Scientist: This site on a bacterial CRISPR-associated protein puts a helix with oily, aromatic side chains beside strands bearing arginine and lysine. How does one small helical binder satisfy both?

The target sequence is: MYLVFSHSLTKEQEEDARKSLKIDKFIYMPDELKNIWANINPYGELPTDDIQKIKDYLYDNAKKGDFILIQGDFGAVFNLVKWCFENDFVPVYSTTKRVHQEKTLKSGQVESRKIFKHVNFRRYI

The starting binder, 82 residues long, is: NDDERFLSDYGDGLNLLQQFGPDSPLGRIARRMRSLFDQYAAVEERAAARGRPTRAEDRELDRLHSEFQDAQHDFFRELRRQ

Modelled complex:
Amino acid sequence: MYLVFSHSLTKEQEEDARKSLKIDKFIYMPDELKNIWANINPYGELPTDDIQKIKDYLYDNAKKGDFILIQGDFGAVFNLVKWCFENDFVPVYSTTKRVHQEKTLKSGQVESRKIFKHVNFRRYI
Amino acid sequence: NDDERFLSDYGDGLNLLQQFGPDSPLGRIARRMRSLFDQYAAVEERAAARGRPTRAEDRELDRLHSEFQDAQHDFFRELRRQ
Repeated sequence: MYLVFSHSLTKEQEEDARKSLKIDKFIYMPDELKNIWANINPYGELPTDDIQKIKDYLYDNAKKGDFILIQGDFGAVFNLVKWCFENDFVPVYSTTKRVHQEKTLKSGQVESRKIFKHVNFRRYI
Repeated sequence: NDDERFLSDYGDGLNLLQQFGPDSPLGRIARRMRSLFDQYAAVEERAAARGRPTRAEDRELDRLHSEFQDAQHDFFRELRRQ
């Protein structure tokens, strides 16, 4: 599974991908492309030239039917997912549920917060 | 944090969906996504101003998040059909 994703997979996400999608190998993008994906400019027009670098990378390395995890800026996601449909790749995302988490800070204080816990990998279709 | 990431990922990105006419199938789903996101952002803004959500706000955020994910799924399903 190729990862167009600005974070590392959680252990839970890796386990689910292996079980439900039969994934043997997780392939992170090179640092240049990961930085492009993490830093999509919210102002002005979509940076299609930068996104094309990610498309070229996937076209050169992925095979038809490969799963591609795509999460990030929705404009970039929309553009890349549409391209995946045209190139017979299988774009997916992690569905999540808001859950309560307690975290102990370095100060010893306990912080209570909501996080998005992984539920399932869903196809964009 | 994850609420902040959700707001950042969709805040400006959903503006792209304005290109779809309001009476088209994609346009109708896009307007539902926008409406759900705007409601989510409004609840989150009120909760942040108070420092944390009330139980009612928290349930509303849970509902809106879930419905948004489903609306996004419907959007891409329709996009692929075209």

Colleague: Its first and third helices gather nonpolar groups around the target's F74 and F78, while its aspartates pair with the target's R98, K114 and R122. All structures and binding changes here are computed predictions, not experimental observations.

Scientist: Which way does N1F+D9A+F76V shift affinity?

Colleague: Sharply downward, by prediction. In the starting design, binder N1 has no lasting contact, D9 lies against target G72 with a backbone hydrogen bond to F74, and F76 nestles among target F74, F78, V81 and Y124. The mutant cannot be placed reliably on the target. Valine may leave that hydrophobic pocket underfilled, but the mutations come together, so none can be singled out.

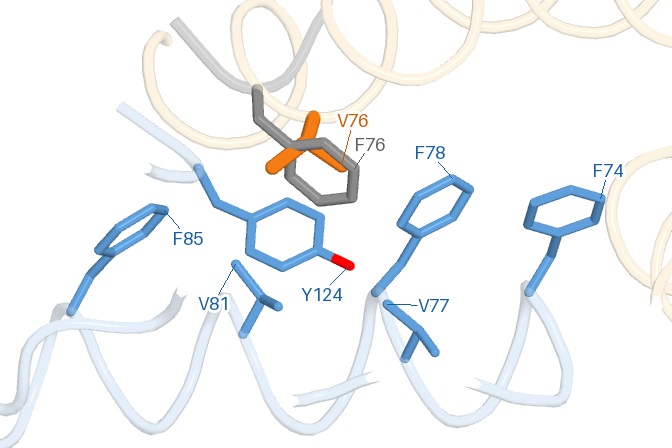
F76V near target F74, F78, V81 and Y124, with the old side chain gray, the new one orange and target residues blue. Each close-up shows one of several predicted models, with close polar atoms joined by dashes; only those that persist from model to model count as bonds in the text.

Scientist: Is F76K harmful or helpful?

Colleague: Very harmful, the predictions say, and no dependable bound arrangement emerges. Lysine replaces the binder's ring with a flexible, charged chain. Taking that charge out of water and into a nonpolar pocket is presumably costly.

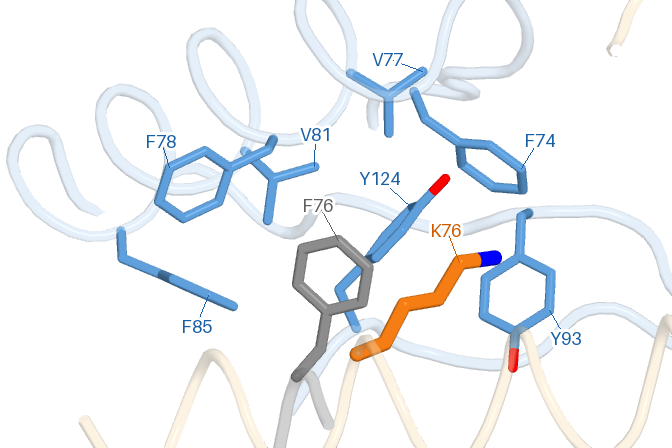
F76K beside target F74, F78, V81 and Y124.

Scientist: How does L61H+L79K rate as a change to binding?

Colleague: Strongly detrimental, as modelled. Both leucines are on the binder's third helix, L61 against target R98 and L79 against target F78. The mutant's position is uncertain, so its contacts cannot be read. Either polar replacement could spoil nonpolar packing.

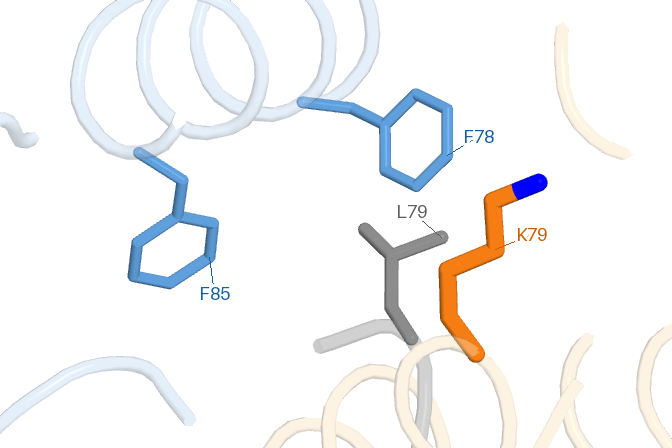
L79K with target F78 and F85.

Scientist: Does Q69A weaken or strengthen the association?

Colleague: Neither, by prediction. Binder Q69, midway along the third helix, rests on target T95 and hydrogen-bonds to the T96 backbone. Alanine gives that up and only grazes target R122, and binder D70 loses its salt bridge to R122. These polar contacts seem dispensable, perhaps because water competes well for them. The starting design remains the current lead.

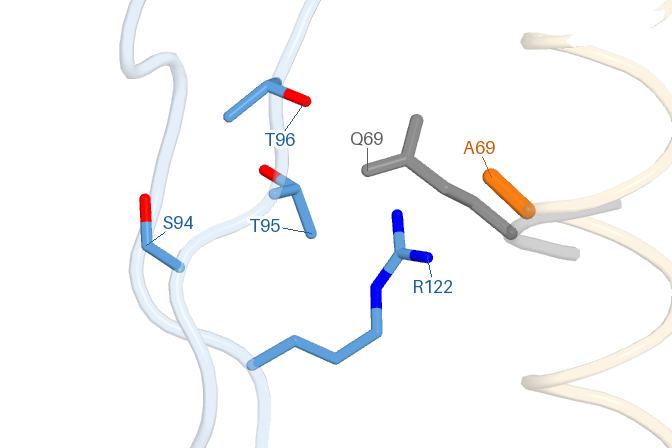
Q69A near target S94, T95, T96 and R122.

Scientist: Does F20Y make a better or a worse binder?

Colleague: A better one, computationally, and it becomes the current lead. In the loop after the binder's first helix, tyrosine sits against target F78 just as phenylalanine does. Binder L17 now also reaches F78 and L79 reaches target K82, while D58 stops packing against target K114. The added hydroxyl has no evident partner, so the gain may come from the neighbors settling more snugly.

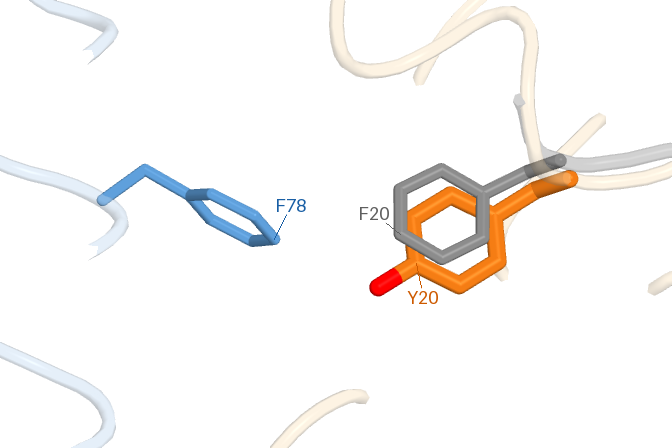
F20Y next to target F78.

Scientist: Where does L14M+L17E+Q72N move affinity?

Colleague: Far downward, in the prediction. In the current lead, first-helix L14 contacts target F74, and L17 contacts F74 and F78. M14 only brushes F74, and E17 holds no stable contact. On the third helix, Q72 skims target F74, Y93 and Y124, and N72 still skims F74 and Y124. Binder L16 also shifts from target G75 to F74, and L79 leaves K82. Thinner nonpolar cover over the target's rings is a plausible cause, though the blame cannot be divided.

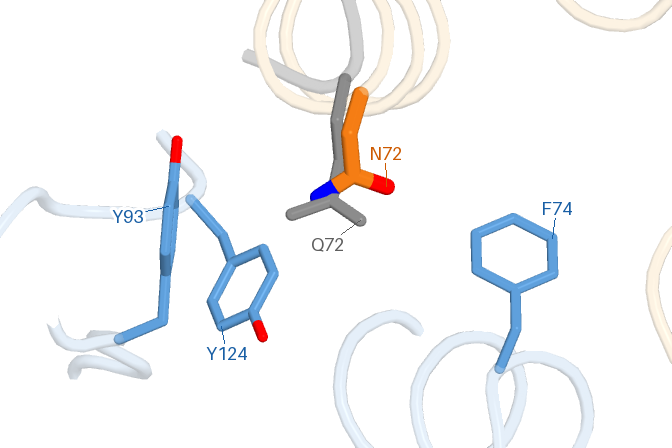
Q72N with target F74, Y93 and Y124.

Scientist: Does Y10M+Y20I+F76L help or hurt?

Colleague: It is expected to hurt badly. It removes binder rings from target F74 at position 10, from F78 at position 20, and from the pocket at position 76, and no trustworthy complex results. The replacements are still hydrophobic, which suggests that shape matters at one or more of these positions.

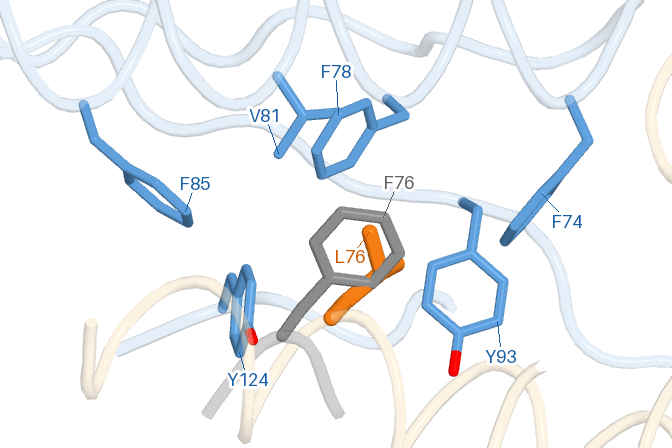
F76L among target F74, F78, V81 and Y124.

Scientist: How would you rate L79R?

Colleague: Severely damaging to predicted binding. Binder L79 lies against target F78 and K82, and with arginine there the binder finds no convincing placement. Arginine probably packs less well on the ring and puts a positive charge near the target's lysine. That fits the earlier mutant containing L79K.

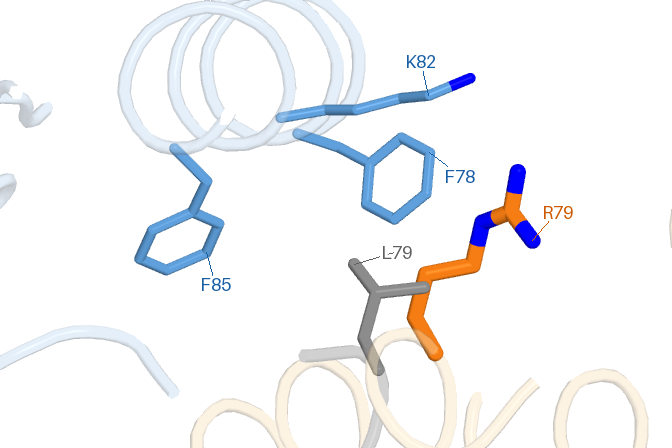
L79R near target F78, K82 and F85.

Scientist: Does L14F tighten or loosen the association?

Colleague: It loosens it greatly, as computed. Binder L14 packs against target F74, whereas phenylalanine keeps no consistent contact with the target. The larger, rigid ring may not fit the space leucine occupies, so another aromatic group beside an aromatic patch is no guarantee of better packing.

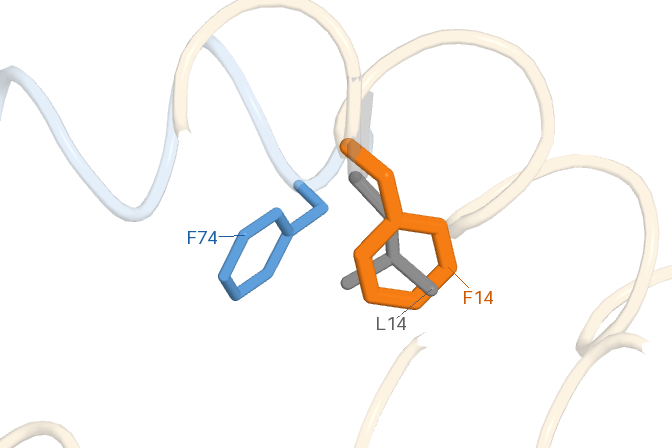
L14F beside target F74.

Scientist: Is the binder better or worse with D9E?

Colleague: Comparable, by prediction, so the current lead stays. Like aspartate, glutamate on the binder's first helix touches target G72 and keeps the hydrogen bond to F74. That bond joins backbone to backbone, which may be why a longer side chain matters so little.

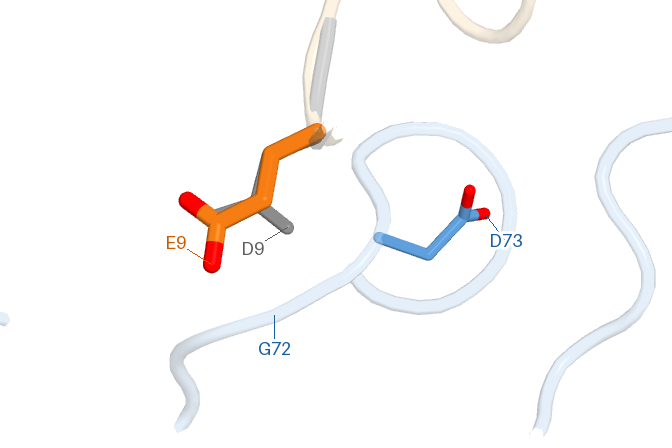
D9E with target G72 and D73.

Scientist: In which direction does F76L alone push affinity?

Colleague: Steeply downward, according to the model. The binder's fit against target F74, F78, V81 and Y124 gives way to an unresolved placement. Leucine is nonpolar too, so the pocket appears to need phenylalanine's size and flat face. This mutation could by itself account for the loss with Y10M+Y20I+F76L, leaving the other two unjudged.

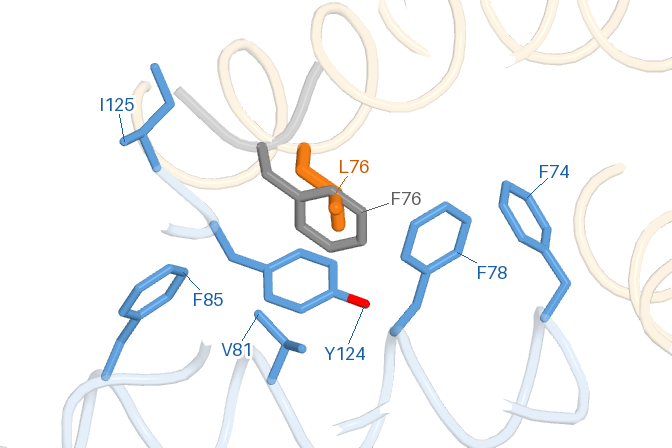
F76L with target F74, F78, V81, F85, Y124 and I125.

Scientist: Is D70E+Q72E+F76L helpful or harmful?

Colleague: Very harmful, in the calculations. In the current lead, binder D70 forms a salt bridge with target R122, and Q72 lightly touches the target's aromatic patch. The mutant has no reliable bound position. Since F76L is so damaging alone, we learn only that the glutamates do not rescue it.

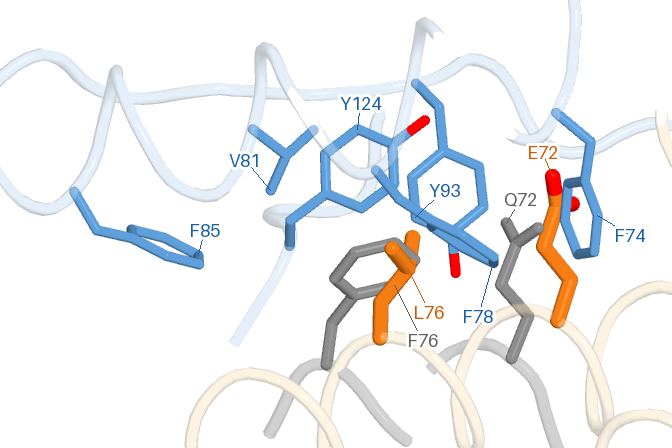
F76L and Q72E near target F74, F78, Y93 and Y124.

Scientist: What is your rating of D9N+D58N?

Colleague: Beneficial, by prediction, and it becomes the current lead, with F20Y retained. Binder N9 preserves the contact with target G72 and the backbone bond to F74. On the third helix, N58 gives up aspartate's salt bridges to target R98 and K114, but keeps its backbone bond to R98, adds a side-chain hydrogen bond to it, and packs against K114. Binder D62 picks up a salt bridge to K114. Removing a charge near target D73 may help, as may relieving the crowding of acids at 58 and 62, but neither mutation is isolated.

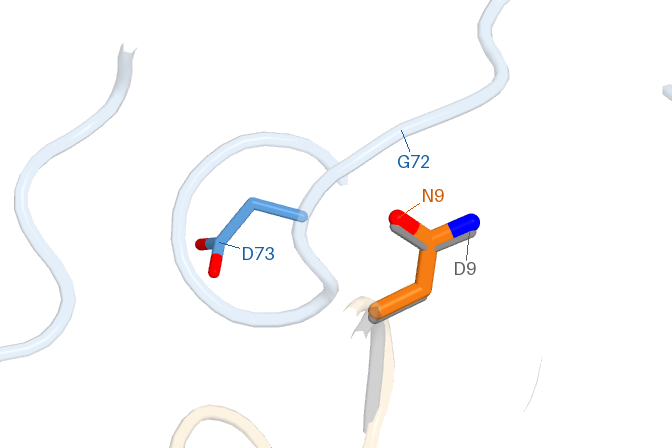
D9N beside target G72 and D73.

Scientist: Does D12K+N58S strengthen or weaken the association?

Colleague: Neither, as modelled, and it is not kept. First-helix D12 touches target P42, while lysine packs against P42 and Y43 and hydrogen-bonds to their backbones. S58 retains the backbone bond to target R98, loses the side-chain one, and hydrogen-bonds to K114 instead of packing on it. Binder Y40 gains a hydrogen bond to R98. The new bonds may merely offset the losses, or the cost of shedding water.

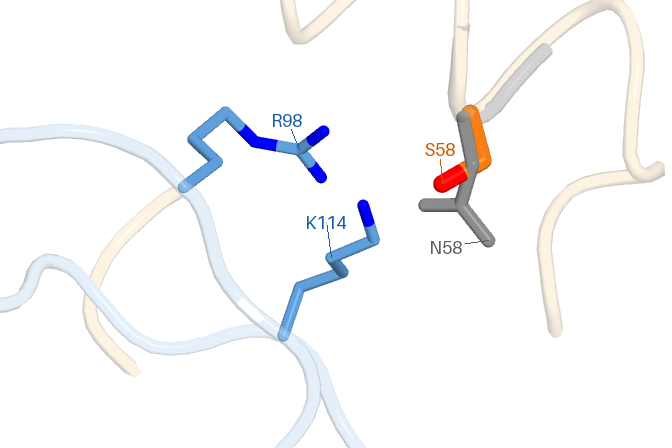
N58S with target R98 and K114.

Scientist: Does D12A give a better or a worse binder?

Colleague: Much the same one, by prediction, so the current lead stands. Alanine touches target P42 just as aspartate does. Together with the lysine mutant, this suggests that binder position 12 is fairly indifferent to charge and length.

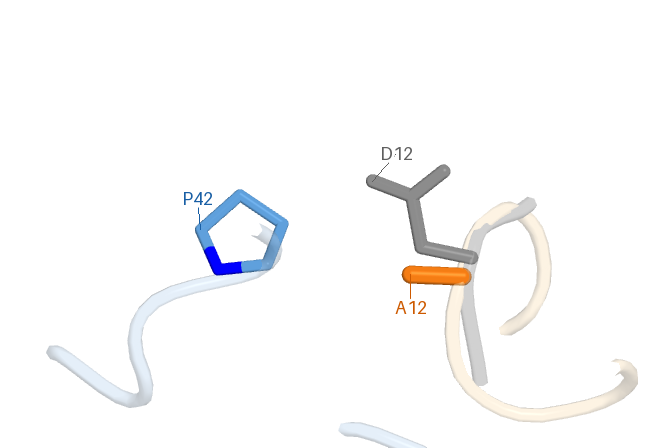
D12A next to target P42.

Scientist: Which way does R5E+L16V+R80H take affinity?

Colleague: Upward, in the prediction, making it the current lead. On the binder's first helix, E5 keeps arginine's hydrogen bond to target H7 and also packs against it. L16 contacts target G75, whereas V16 contacts F74 and F78 as well. Near the end of the third helix, H80 rests on target F85 and I125, as arginine does. The compact valine may seat better against the rings, and shedding arginines may suit a site with basic residues, but no single mutation can take the credit.

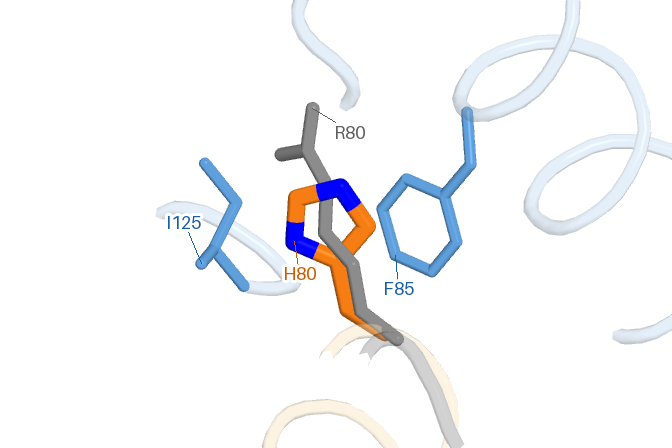
R80H with target F85 and I125.

Scientist: Which design is best overall?

Colleague: That one, carrying R5E+D9N+L16V+F20Y+D58N+R80H. It is predicted to bind far better than the start, with a confidently modelled interface.

Its sequence is: NDDEEFLSNYGDGLNVLQQYGPDSPLGRIARRMRSLFDQYAAVEERAAARGRPTRAENRELDRLHSEFQDAQHDFFRELHRQ

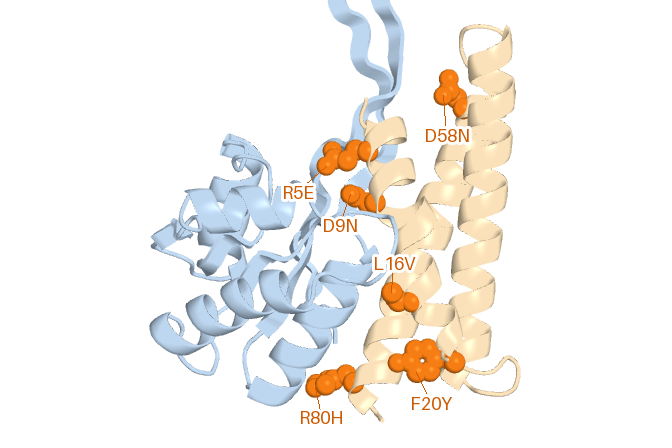
The whole final complex, with the target pale blue, the binder pale orange and side chains that differ from the start as orange spheres.

Scientist: So what does this target want from a binder?

Colleague: Above all, the predictions favor well-fitted nonpolar cover for the target's F74 and F78. That means phenylalanine at binder position 76, leucine at 14 and 79, and tyrosine over phenylalanine at 20. Binder Y10, V16, L17, M33 and F75 complete that surface, though their separate contributions are untested.

On the polar side, the best design meets target R98 and K114 with a neutral hydrogen-bonding residue at 58 and an acid at 62, while H65 bonds to target T96. Position 9 holds its backbone bond with an acid or an amide, and positions 12 and 69 tolerate alanine.

The predictions argue against leucine or lysine at 76, a positive charge at 79 and a bulky ring at 14. Extra polar contacts alone need not improve predicted binding, so the fit around the target's aromatic rings comes first.